# Fitting a minibinder to a glycerol-3-phosphate dehydrogenase domain

A binder for this site has to cover greasy side chains while accommodating the charged and polar groups among them, which are costly to bury without a partner. The target is an Actinomycetes protein containing the N-terminal domain of NAD-dependent glycerol-3-phosphate dehydrogenase, and the binder is a helical miniprotein of 87 residues.

Target sequence: MSRRVAVYGAGSWGTAFSLVLADAGCEVTLWGRRPALTKAINETRSNPDYLPDVKLPANVTATSEPAEAARGADIVVLAVSAQNARTLMEAWHVLWEPRTVFVSLMKGIELGTGRVMSEVIAETTGAGSELMGILENGSGRNFVTVTNVSFSATCLAAEIPWSWGFCLC

Starting binder: QNSGGKLSVEYKIKILKSILRNVKGFTEDQKEKAEEIADLVENGKYDEAEKLYEEFEPDIDKNEEAKESVGPGKNLAFLIRMIKEQQ

All structures and outcomes here are computed from models of the interface, and none is measured. Each trial edits the incumbent, the best design so far, and is judged against it. Edits always refer to binder residues.

## Trial 1

What happens to binding when the binder carries Ser18Tyr and Glu57Gln?

Binding is predicted to deteriorate, so the starting design stays. Ser18, in helix 1, hydrogen-bonds to target Asp53, while Glu57, in helix 3, only grazes target Lys107. The variant cannot be placed reliably on the target. A bulky ring may crowd a spot suited to a small hydroxyl, but the lost negative charge could also matter.

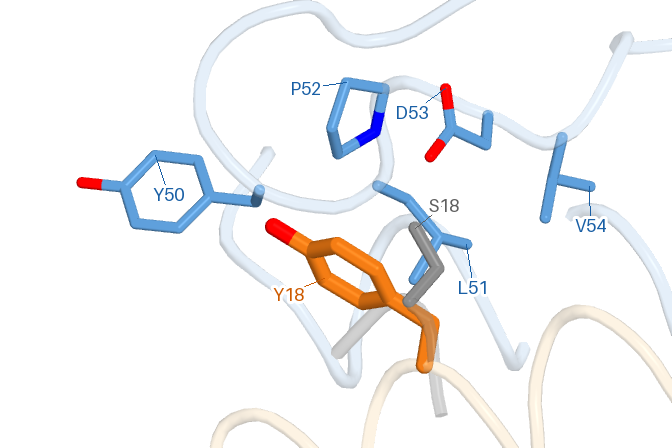
Ser18Tyr beside target Pro52, Asp53 and Val54, with the old side chain gray, the new one orange and target residues blue. These views use one predicted model apiece and draw its polar contacts as dashes; a bond that most other predictions lack is treated as absent in the text.

## Trial 2

Can I order Ile15Tyr with Leu76Ile without worrying about losing binding?

No, predicted binding drops, and neither edit is kept. Ile15, in helix 1, nestles against target Leu19 and Val54, whereas Leu76, in helix 5, has no lasting contact. No dependable bound arrangement emerges. Tyrosine may be too large and polar for that aliphatic patch, though the edits are not separated.

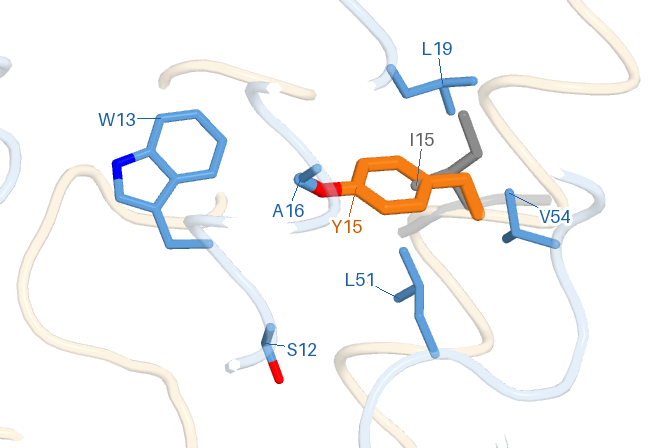
Ile15Tyr near target Ala16, Leu19 and Val54.

## Trial 3

What's the verdict on Phe78His with Glu85Gln?

Unfavourable, with weaker predicted binding, so the incumbent stands. In helix 5, Phe78 rests on target Leu135 and Glu85 has no regular partner. The variant's position on the target is uncertain. Histidine's polar ring is plausibly a poorer match for leucine than a phenyl ring is.

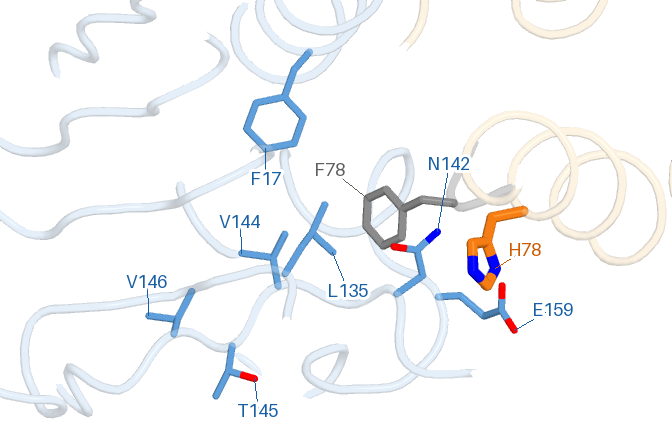
Phe78His near target Phe17, Leu135 and Asn142.

## Trial 4

Do Phe78Met and Leu79Ile leave binding unchanged?

Yes, roughly, in the prediction, and the incumbent remains. Met78 preserves the contact with target Leu135, and Ile79 sits against target Trp13, which Leu79 only brushed. The binder shifts, bringing its Lys14 against target Asp53. Both replacements are hydrophobic, which may explain why they are tolerated.

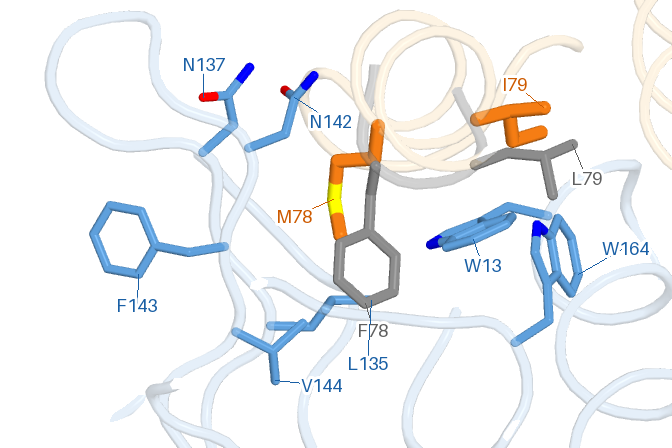
Phe78Met and Leu79Ile with target Trp13 and Leu135.

## Trial 5

Would you expect Glu57Lys and Glu85Lys to destabilise the complex?

Yes, the modelled complex is less stable, and the pair is dropped. Glu57 lies at the edge of contact with target Lys107, and Glu85 has no consistent partner. With both charges reversed, no trustworthy pose is found. Repulsion from the target's basic residues is possible, but these sparse contacts do not establish it.

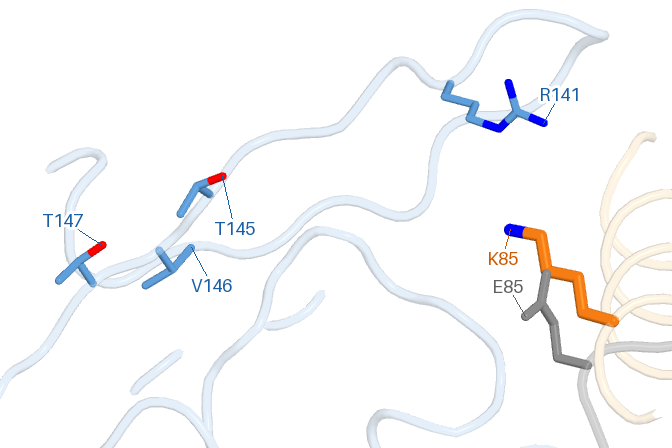
Glu85Lys near target Arg141, Thr145, Val146 and Thr147.

## Trial 6

What happens to binding with Leu79Ile and Glu85Gln?

Predicted binding stays about level, and the starting design continues. Ile79 again turns a marginal contact with target Trp13 into a closer one, and the previously free position 85 skims target Gly140. In the shifted pose, binder Lys12 meets target Trp162. Since Glu85Gln is tolerated here, Phe78His becomes the likelier cause of the loss in trial 3.

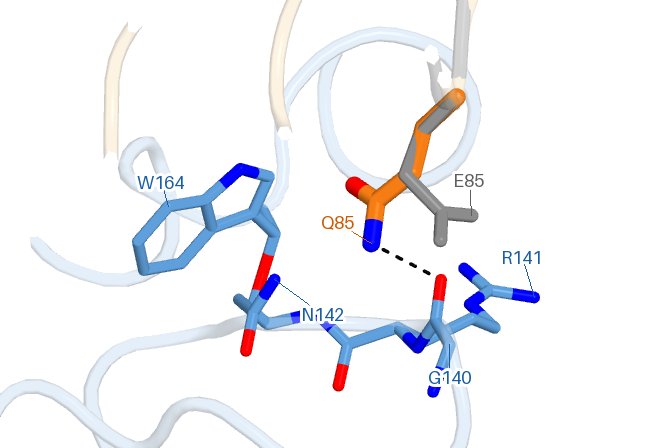
Glu85Gln near target Gly140, Arg141 and Asn142, with the old binder laid onto the new pose.

## Trial 7

Can I order Ser69His with Val70Leu without risking binding?

Yes, predicted binding improves greatly, and this becomes the incumbent. In helix 4, Ser69 made a backbone hydrogen bond to target Ser12; His69 instead lies against target Tyr50. Val70 only grazed target Trp13, and Leu70 lightly touches both it and target Ser12. Binder Lys24 loses its hydrogen bond to the backbone of target Asp49. Ring-to-ring contact could explain the gain, but neither edit is tested alone.

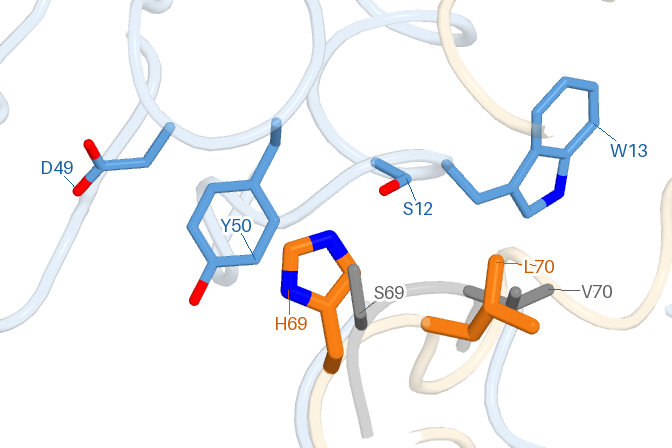
Ser69His and Val70Leu with target Ser12, Trp13, Asp49 and Tyr50.

## Trial 8

What's the verdict on Leu70Tyr with Met82Gln?

Strongly unfavourable for predicted binding, so the incumbent holds. Leu70 borders target Ser12 and Trp13, while Met82, in helix 5, now leans on target Trp164. The variant has no convincing placement. Tyrosine may not fit at 70, or glutamine may put a polar amide where a greasy side chain is needed.

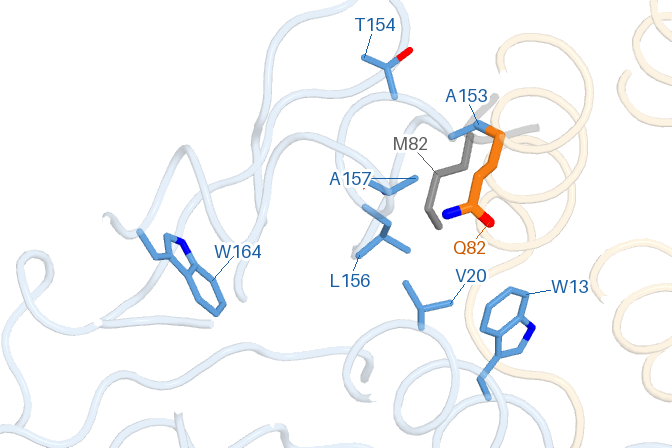
Met82Gln near target Trp13, Val20 and Trp164.

## Trial 9

Do Ser18Lys and Arg81Tyr leave binding unchanged?

No, computed binding falls sharply, and both are discarded. Lys18 replaces serine's hydrogen bond to target Asp53 with a salt bridge and reaches target Val54. In helix 5, Arg81 skirted target Gly140 and Asn142, whereas Tyr81 lies on target Asn137 and Phe143.

These look attractive, but the binder moves: its Lys14 loses a hydrogen bond to the backbone of target Asp53, and its Ile19 leaves target Ser12. The new contacts may come at the expense of overall fit.

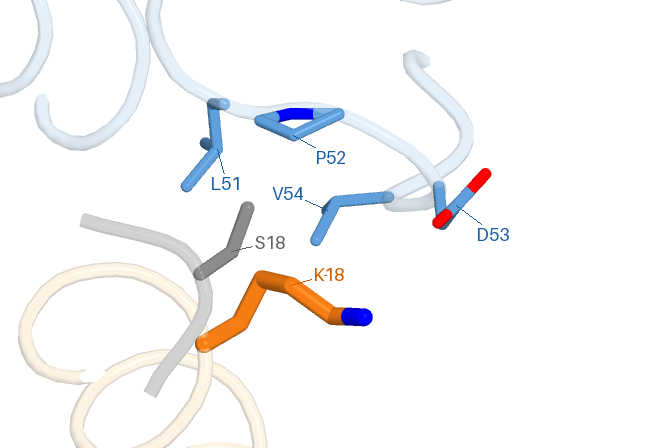
Ser18Lys beside target Leu51, Pro52, Asp53 and Val54.

## Trial 10

Would you expect Lys74Tyr and Ala77Leu to destabilise the complex?

No, the complex is predicted to be stabilised, and both edits are carried forward. Lys74, in the loop before helix 5, lay against target Lys107. Tyr74 instead rests on target Trp13, with a backbone hydrogen bond to that lysine. Leu77 reaches target Asn137, where alanine made no steady contact.

As the pose adjusts, binder Lys12 forms a salt bridge with target Asp23, Ile15 meets target Ala16, and Leu70 bonds backbone to backbone with target Trp13. Removing a like-charge pairing and covering more surface may both help.

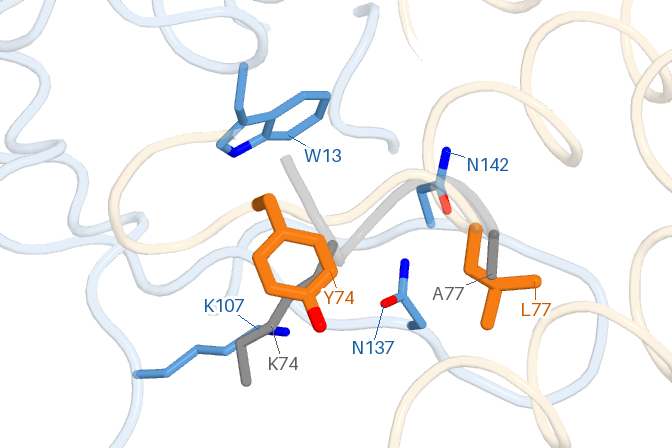
Lys74Tyr and Ala77Leu with target Trp13, Lys107 and Asn137.

## Trial 11

What happens to binding with Leu70Val and Phe78Met?

Predicted binding deteriorates badly, and the incumbent stays. Val70 retains a backbone hydrogen bond with target Ser12 but loses the one with target Trp13. Phe78 had settled among target Trp13, Phe17, Val20, Leu135, Asn142 and Ala153; Met78 keeps only the tryptophan and leucine.

The binder shifts, and its Asp61 pairs with target Lys107, but Lys12's salt bridge and Tyr74's contact with the tryptophan disappear. Methionine was tolerated in trial 4, so either this pose demands more of position 78 or the valine is costly.

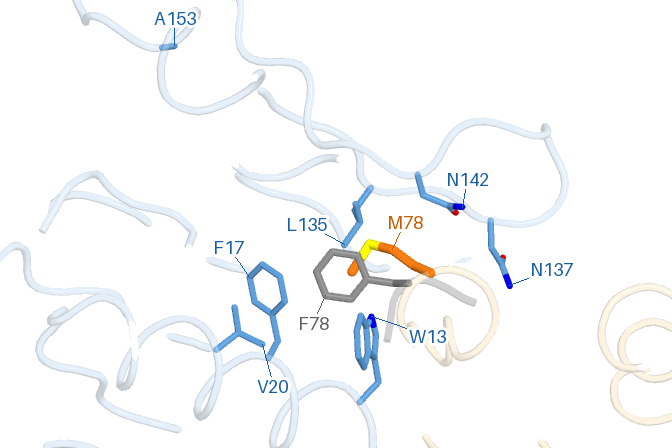
Phe78Met among target Trp13, Phe17, Val20, Leu135 and Asn142.

## Trial 12

Can I order Gly4Ser with Lys14Gln and expect to keep binding?

Yes, predicted binding improves, and this is the new incumbent. Gly4, in the opening loop, grazed target Asp23, while Ser4 has no regular contact. Lys14, in helix 1, hydrogen-bonded to the backbone of target Asp53; Gln14 merely brushes target Val54.

Binder Leu76 gains contact with target Trp13, but Phe78 leaves target Trp13 and Phe17, and Lys12 loses its salt bridge. The contacts do not readily explain this gain.

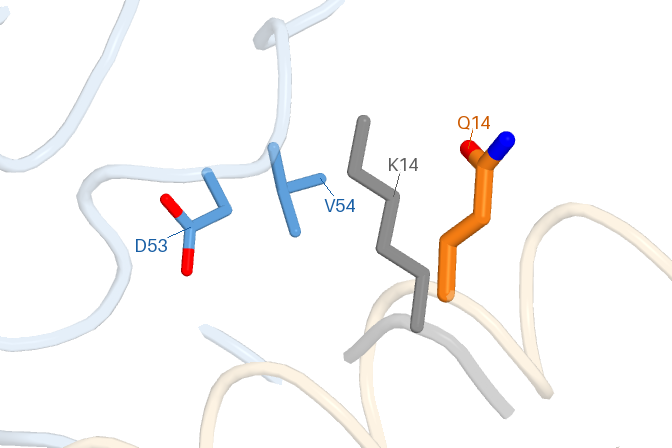
Lys14Gln beside target Asp53 and Val54.

## Trial 13

What's the verdict on Lys12Arg, Phe78Tyr and Leu79Met?

Very unfavourable, with much weaker predicted binding, so none is kept. In helix 1, Lys12 lay on target Val20, but Arg12 finds no lasting partner. Met79 maintains leucine's contact with target Trp13. Tyr78 abandons target Leu135 and Asn142 for target Pro161 and Trp162, hydrogen-bonding to the backbone of target Glu159.

The displaced binder also loses the hydrogen bonds from Tyr74 to target Lys107 and from Asn75 to target Asn137. The added hydroxyl may favour a different seat, though the blame cannot be isolated.

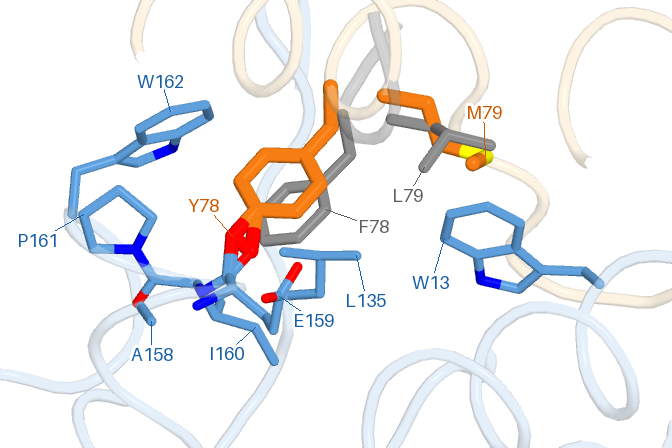
Phe78Tyr and Leu79Met with target Trp13, Leu135, Glu159, Pro161 and Trp162.

## Trial 14

Do Lys12Ser and Leu70Ile leave binding unchanged?

No, modelled binding goes down steeply, and the incumbent stands. Ser12 gives up lysine's contact with target Val20. Ile70 keeps the backbone hydrogen bond with target Trp13 and adds one with target Ser12. Binder Phe78 regains target Trp13 and Phe17, while binder Pro72 loses target Ala79.

The contacts hardly explain so large a drop. Lysine's reach may matter, or isoleucine, branched near the backbone like valine, may suit helix 4 less well than leucine.

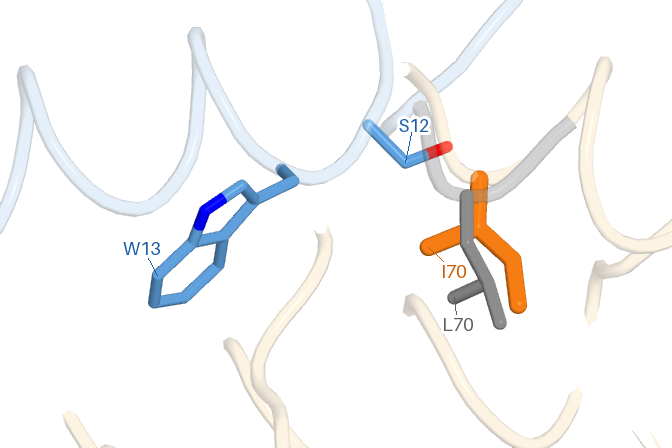
Leu70Ile beside target Ser12 and Trp13.

## Trial 15

Would you expect Ile15Tyr, Pro72Phe and Phe78Asn to destabilise the complex?

Yes, severe destabilisation is predicted, and the edits are dropped. In the incumbent, Ile15 covers target Ala16 and Leu19, the loop residue Pro72 fits against target Ala79, Val80 and Ser81, and Phe78 contacts target Leu135 and Asn142. No reliable pose remains. Added bulk at 15, lost loop rigidity at 72 or polarity at 78 could each contribute.

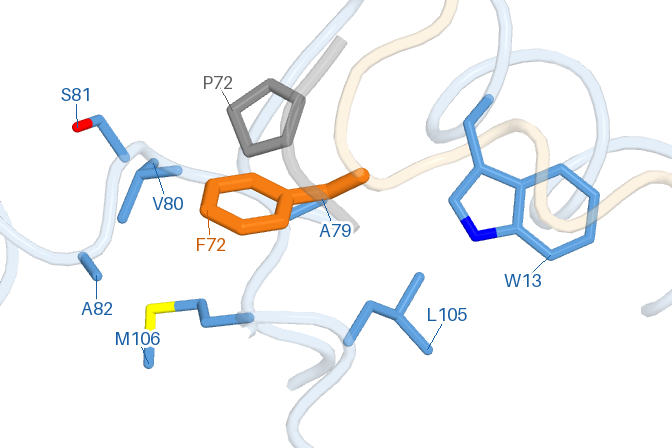
Pro72Phe near target Ala79, Val80 and Ser81, with the variant laid onto the earlier design's pose.

## Trial 16

What happens to binding with Leu7Glu, Asp59Ser and Lys84Arg?

Binding is predicted to improve, and all three are adopted. These positions, in helices 1, 3 and 5 respectively, make no steady target contact in either the incumbent or the variant. Elsewhere, binder Lys12 recovers its salt bridge with target Asp23. The benefit is presumably indirect, and the contacts do not reveal which edit supplies it.

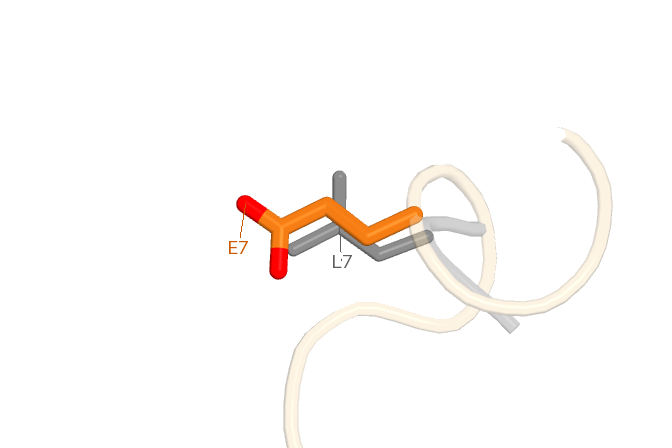
Leu7Glu, with no target residue close enough to be drawn.

## What this target wants

The best design comes from trial 16, with a confidently modelled interface and far better predicted binding than the start. It carries Gly4Ser, Leu7Glu, Lys14Gln, Asp59Ser, Ser69His, Val70Leu, Lys74Tyr, Ala77Leu and Lys84Arg.

Final binder: QNSSGKESVEYKIQILKSILRNVKGFTEDQKEKAEEIADLVENGKYDEAEKLYEEFEPSIDKNEEAKEHLGPGYNLLFLIRMIREQQ

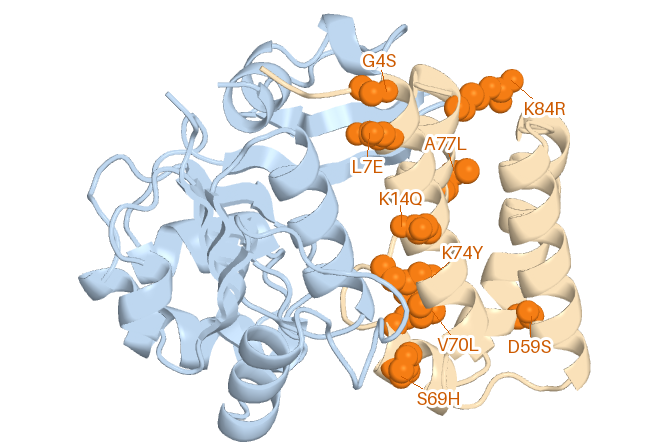
The final complex, with the target pale blue, the binder pale orange and side chains that differ from the start as orange spheres.

The predictions favour surrounding target Trp13 with binder Tyr74, Asn75, Leu76 and Leu79, supported by backbone hydrogen bonds from Leu70 and Gly73. Nearby, they favour a histidine ring at 69 against target Tyr50 and compact Pro72 against target residues 79 to 81. Helix 5 supplies hydrophobic Leu77, Phe78 and Met82 for target Asn137, Leu135 and Val20 respectively, while Arg81 hydrogen-bonds to the backbone of target Gly138 and Arg141.

In helix 1, the models favour nonpolar surface from Tyr11, Ile15 and Ile19 over target Ala16, Leu19, Leu51 and Val54. Polar partners complete the fit: binder Ser8 and Lys12 for target Asp23, and binder Asn22 for target Asp53.

The predictions argue against more polar side chains at 78, tyrosine at 15, larger residues at 18, and replacing Lys12, Glu57 or Leu70. Because those edits all came with others, each is a warning about combinations rather than an isolated effect.